# Editing a minibinder against a DUF2946 domain-containing protein

The target is a DUF2946 domain-containing protein from Betaproteobacteria.

Target sequence: MLRWPNVPACYGWLSLDPRGRWRMRGEALSHRGLTDFLNRQYAHDENGNYFVQNGPQRVFVALDYTPWVVHLPAPNRLETQVGETVSELRGAAIDEEGNLLLEIPPGIALLCDRDLPALLPCLRLADGAVADDDALLAAIAQEPGEISALTLVWQGQRVPVRTVRRCEVAQRYGFIASPQEAPPGAAP

Starting binder: MVSNKRLIELLKEMAKELIKKNPEFKKYLEENPDEGSSFFLFFSAAMPGDEEFLEFFKDLRRDRRRRR

Backbone model:
């Protein structure tokens, strides 16, 4: 291992928005080389802080919601914002704002709002019928933390849909939405 | 969308803030003039082969061209 100085971590510069776009100081980045680098070096620590590994320096990421955002680039393909194919669903959740969350191997993911209409027909009731608006509203309105009446059916997988409150998602899934520099002298 | 010019400005501000906040890191860069670019890989990814960023790192590490 090369010997590097103790390079201080960086906070407050980088964020991930609900559509999986990288932002620097709130401004969306479109530069392909940089965004490819950010995607490749995206990682997390054992405490659930997400960061981009910039050589010896960790640049911590403020998350507008979840550490992962998934898209449908094609009708039967889910991908994370870093370009990884999602093949396994471990569960699902719906929050009070109507966001669909997917529990995938790397962690909890938000389904991009642009793609929610394409996935709505995959939300089913016990009898197999596609959930209508009343069923969706009932799932949202029930007690947070409980399994709803909805099942997400996707590519032969059937997972229950849990009702969650947005403010409880980070704790439930073990991530830190707003990493902060520790005060001087404080233990990590 | 961030323009290329604006992106360069943001990256320079980020580097200056890091150096300003961290005198030990500044001292390290001054003592190790050829290692600055390894600590700012964002810049390499954003501007591959970019002589402007290379000169920026040299300026950050120490007085430019101490007479070569």

All structures and changes in binding described here are computed predictions, unconfirmed by measurement.

## A45L

How does leucine fare in place of Ala45, in the binder's fourth helix?

Result: The mutant scores level with the starting design, which remains the incumbent. Ala45 rests against the target's Phe37, whereas leucine finds no lasting contact. Neighboring binder residues gain some contacts and lose others, so the extra bulk apparently just rearranges the packing.

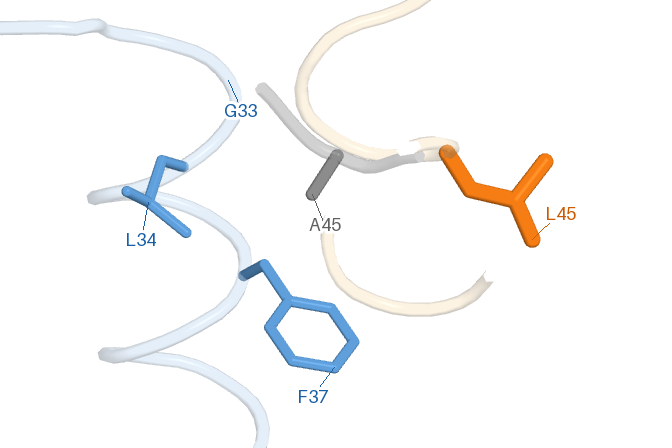
A45L near target Gly33, Leu34 and Phe37, with the old side chain gray, the new one orange and target residues blue. The close-ups each come from a single predicted structure, whose polar contacts are dashed; the discussion ignores those that don't recur across predictions.

## L18S

What follows when Leu18, in the binder's first helix, becomes serine?

Result: The mutant comes out ahead in the prediction and becomes the incumbent. Leucine's packing against target Pro8 gives way to a hydrogen bond with target Gln57, and binder Asn22 gains one to the backbone of target Asn6. A small hydroxyl side chain seems to suit these polar partners.

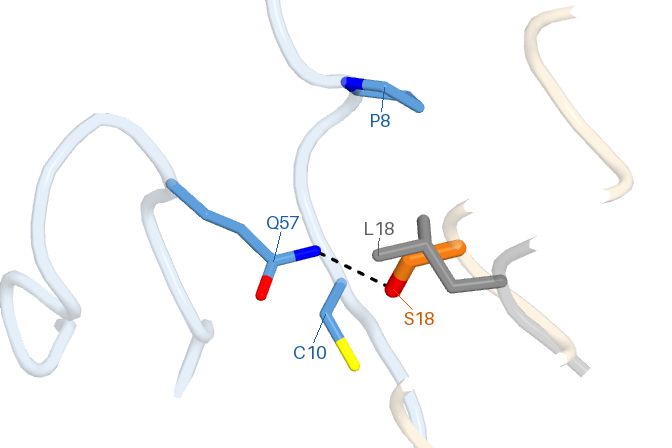
L18S with target Pro8, Cys10 and Gln57.

## L41S

How does serine do at binder position 41, in the fourth helix?

Result: The score is essentially unchanged, and the incumbent stays. Serine loses leucine's contact with target Gly55 but still meets Phe37 and keeps the backbone hydrogen bond to Asn54. That bond needs no particular side chain, which may explain the tolerance.

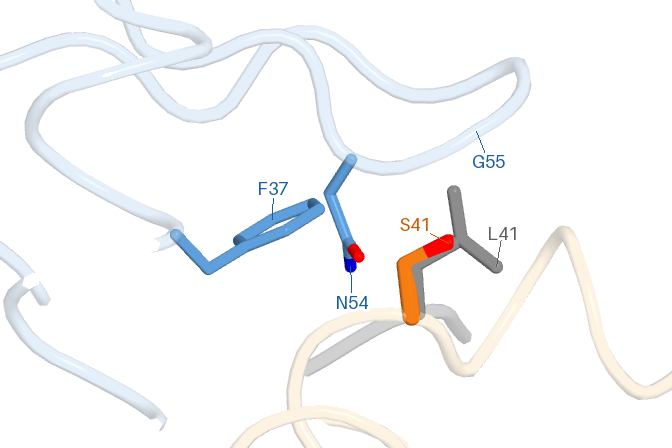
L41S with target Phe37, Asn54 and Gly55.

## V2F + L7I

What happens with phenylalanine in the binder's opening loop and isoleucine in its first helix?

Result: This mutant is inferior by the score. Phe2 still touches the target's Glu27 and Leu29 but lacks valine's backbone hydrogen bond with Ala28. Ile7 keeps target His31 and loses Leu34, while binder Leu10 leaves target Arg25. Either edit could be loosening this end of the interface.

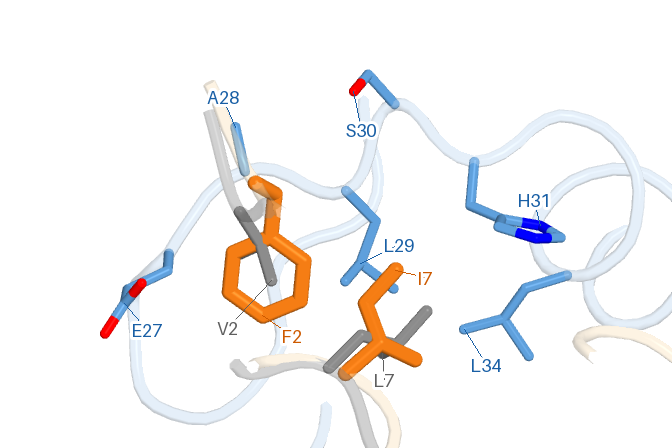
V2F + L7I with target Glu27 through His31 and Leu34.

## E13D

What comes of shortening Glu13, in the binder's first helix, to aspartate?

Result: The prediction is a tie, so the edit is left behind. Both acids lie against target Trp13, although binder Leu10 loses touch with that ring in the mutant. The exact length of this side chain appears to matter little.

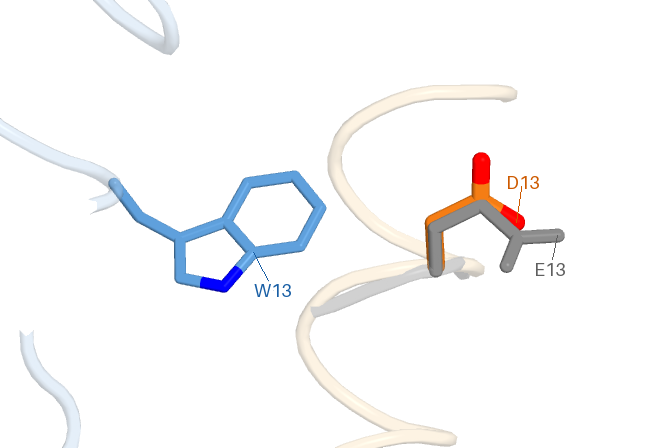
E13D beside target Trp13.

## F25S

How does serine fare in place of Phe25, in the binder's second helix?

Result: It scores below the incumbent. The phenyl ring covers target Pro5 and Val7, while serine only grazes Val7. Farther away, binder Leu41 loses its backbone hydrogen bond to target Asn54. Despite new contacts elsewhere, removing this hydrophobic cover probably unsettles the fit.

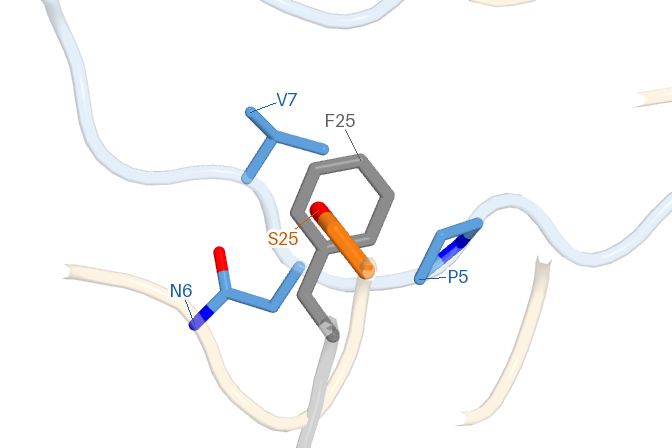
F25S with target Pro5, Asn6 and Val7.

## F42H

What follows when Phe42, in the binder's fourth helix, becomes histidine?

Result: The mutant comes out behind in the prediction. Phenylalanine fills a hydrophobic patch formed by the target's Met24, Leu34, Phe37, Leu38, Val52 and Val59. Histidine meets only Phe37, Asn54 and Gly55, and the backbone hydrogen bonds from binder positions 41 and 42 to target Asn54 disappear. A polar ring is likely a poor match for this patch.

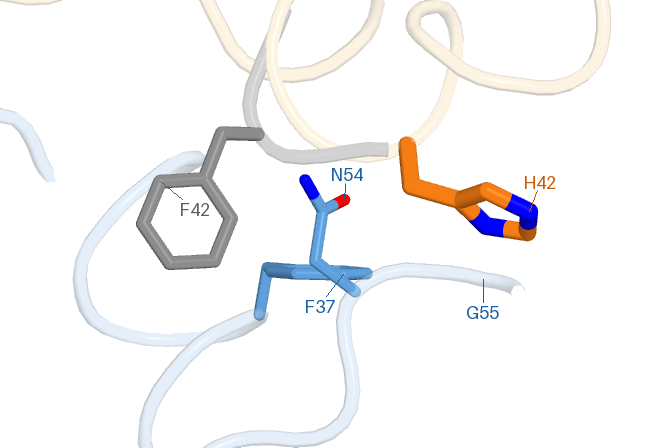
F42H with target Phe37, Asn54 and Gly55, the old binder overlaid on the new pose.

## F39V

How does valine do in place of Phe39, in the binder's third helix?

Result: Mutant and incumbent score about equally, and the incumbent stands. Valine keeps the contact with target Pro56 but no longer reaches Trp4 or Val7. The ring's wider reach seems dispensable.

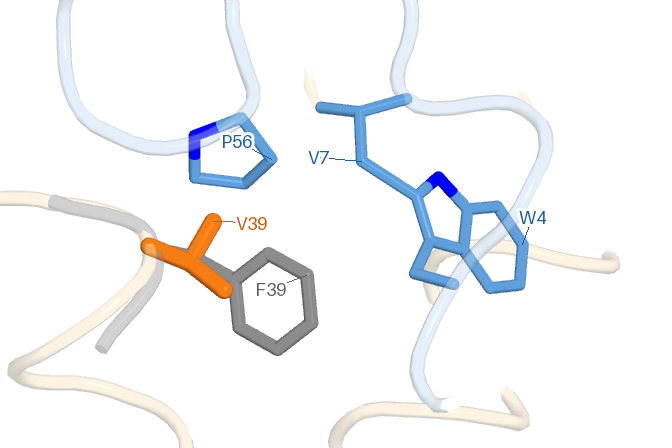
F39V with target Trp4, Val7 and Pro56.

## E24V + E35D

What happens with valine in the binder's second helix and aspartate in its third?

Result: The pair scores below the incumbent. Val24 lies against target Pro5 as glutamate does, and Asp35 brushes target Trp4 where Glu35 has no stable partner. These contacts explain little. The cost may lie elsewhere, as binder Asn22 loses its hydrogen bond to target Asn6 and binder Phe39 leaves target Val7.

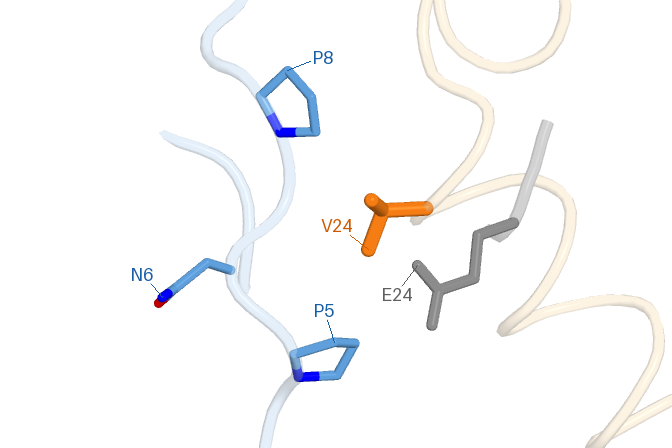
E24V with target Pro5, Asn6 and Pro8.

## M14Q + F42Y

What comes of glutamine in the binder's first helix together with tyrosine in its fourth?

Result: By the score, the mutant is inferior. Gln14 retains methionine's contacts with target Cys10 and Trp13. Tyr42 keeps the backbone hydrogen bond to target Asn54 but loses Met24, Leu38, Val52 and Val59. Both edits bring polar groups to largely nonpolar surfaces, so either could be responsible.

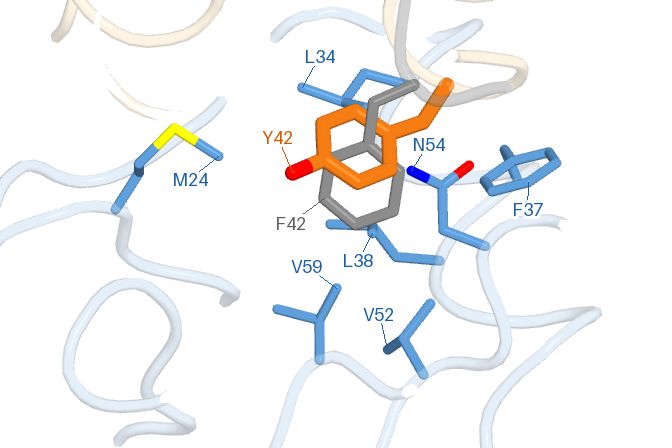
F42Y with target Met24, Leu34, Phe37, Leu38, Val52, Asn54 and Val59.

## M14I

How does isoleucine fare in place of Met14, in the binder's first helix?

Result: The mutant comes out far behind in the prediction. Methionine nestles against target Cys10 and Trp13, but with isoleucine the binder cannot be placed reliably, leaving no contacts to compare. Branching close to the backbone may fit badly where a flexible chain lies comfortably.

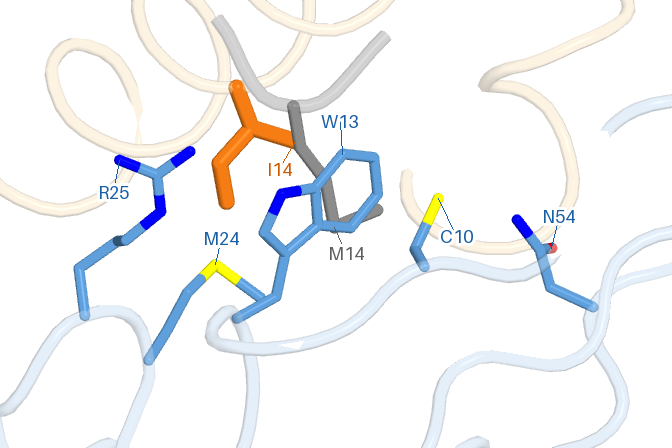
M14I with target Cys10, Trp13, Met24, Arg25 and Asn54.

## L11N

What follows when Leu11, in the binder's first helix, becomes asparagine?

Result: It scores far below the incumbent. Leucine sits against target Met24, and the mutant yields no trustworthy model of the complex. A polar amide may disrupt that hydrophobic contact, the binder's own helix packing, or both.

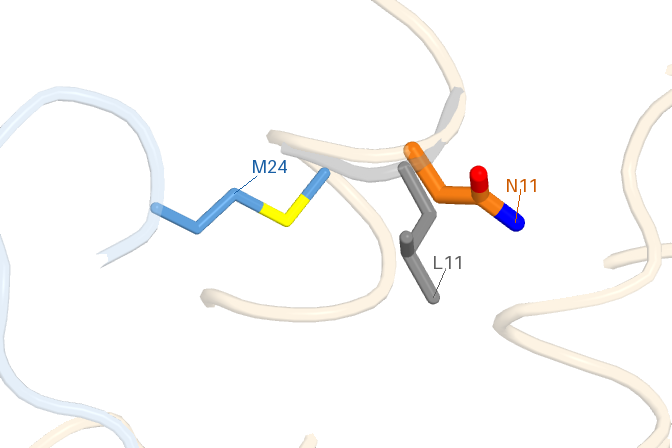
L11N beside target Met24.

## S38P

How does proline do in place of Ser38, in the binder's third helix?

Result: The incumbent is superior by the score. Serine touches target Trp4, whereas proline meets Pro56, and binder Leu41 loses target Gly55. Proline's rigid ring and missing backbone NH may distort this stretch of helix.

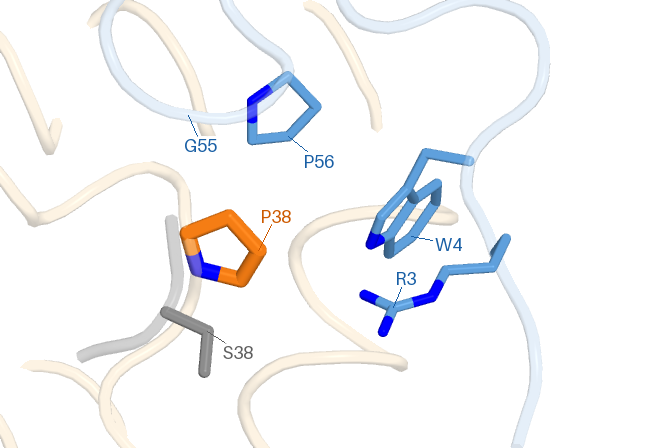
S38P with target Arg3, Trp4, Gly55 and Pro56.

## F39Y + A45G

What happens with tyrosine in the binder's third helix and glycine in its fourth?

Result: This pair comes out behind in the prediction. Tyr39 trades the target's Trp4, Val7 and Pro56 for a hydrogen bond to Gln57. Gly45 loses target Phe37, as does binder Leu41, whose backbone bond to target Asn54 also goes. Glycine may weaken the helix or tyrosine may shift it; the pairing leaves this open.

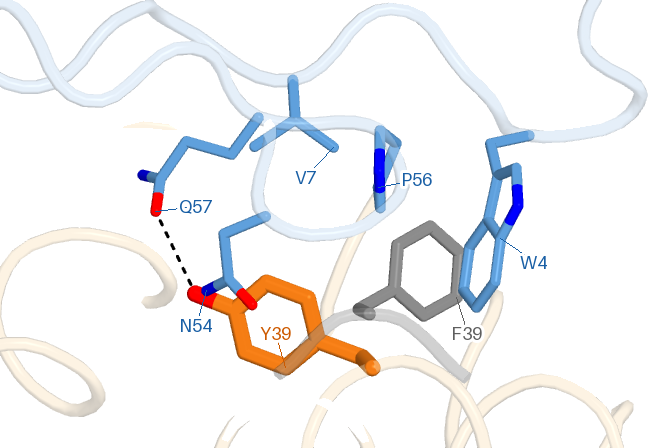
F39Y with target Trp4, Val7, Asn54, Pro56 and Gln57.

## F39H

What comes of histidine at binder position 39, in the third helix?

Result: The score hardly moves, and the incumbent is kept. Histidine only skims target Asn54, Pro56 and Gln57, giving up phenylalanine's packing on Trp4 and Val7. As with valine, the outcome suggests that this position contributes little.

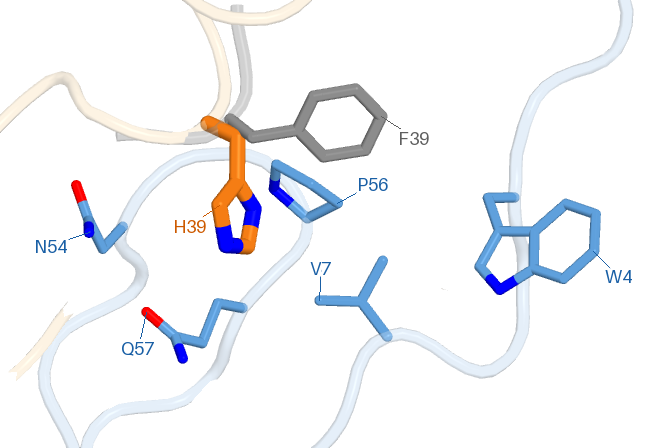
F39H with target Trp4, Val7, Asn54, Pro56 and Gln57.

## M47F

How does phenylalanine fare in place of Met47, in the loop after the binder's fourth helix?

Result: The mutant scores above the incumbent and replaces it, carrying L18S along. Methionine has no settled partner, but phenylalanine lies against target His31, plausibly adding favorable contact between rings. Binder Lys21 also gains target Pro8, while binder Phe39 loses target Trp4.

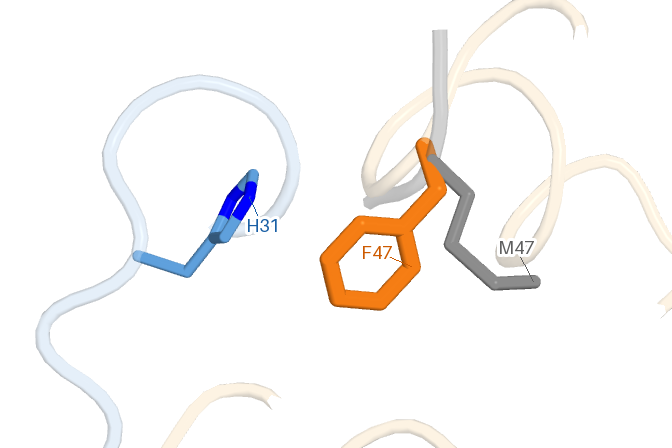
M47F beside target His31.

## R6K + F42M

What follows with lysine in the binder's first helix and methionine in its fourth?

Result: The mutant is superior by the score and becomes the incumbent. Lys6 gives up arginine's salt bridge to target Glu27. Met42 contacts the target's Leu34, Phe37 and Leu38 and preserves the backbone bond to Asn54. It leaves Met24, Val52 and Val59, but binder Met14 now reaches target Met24 and Val59. A flexible nonpolar chain may let the helices share this patch, though neither edit can be credited alone.

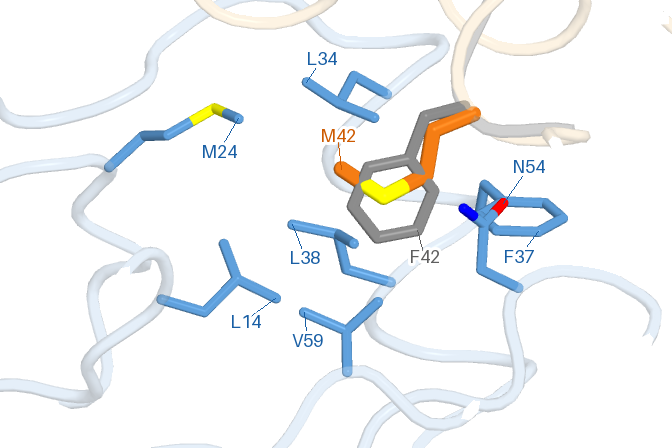
F42M with target Leu14, Met24, Leu34, Phe37, Leu38, Asn54 and Val59.

## The final design

The best design carries R6K + L18S + F42M + M47F. It scores far above the start, with a confidently predicted interface.

Final binder: MVSNKKLIELLKEMAKESIKKNPEFKKYLEENPDEGSSFFLMFSAAFPGDEEFLEFFKDLRRDRRRRR

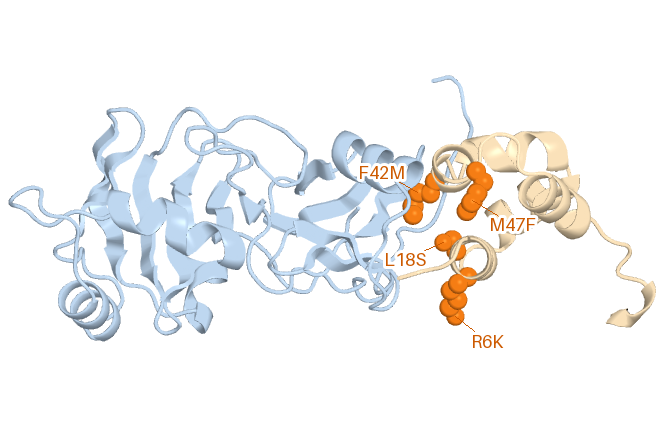
The final complex, with the target pale blue, the binder pale orange and the changed side chains as orange spheres.

## What this target wants

The predictions favor a hydrophobic center: binder Leu11 and Met14 against the target's Met24 and its surroundings, and a nonpolar residue at binder position 42 against target Leu34, Phe37 and Leu38. Around it, they favor aromatic rings at binder positions 25 and 47, meeting target Val7 and His31, and serine at 18, bonding to target Gln57.

The best models also keep backbone hydrogen bonds from binder positions 41 and 42 to target Asn54, and from binder Val2 to target Ala28. Binder positions 13, 39, 41 and 45 tolerate the single edits tried, without predicted gain.

Above all, the predictions argue against asparagine at binder position 11 and isoleucine at 14, and also against serine at 25, proline at 38 and histidine at 42.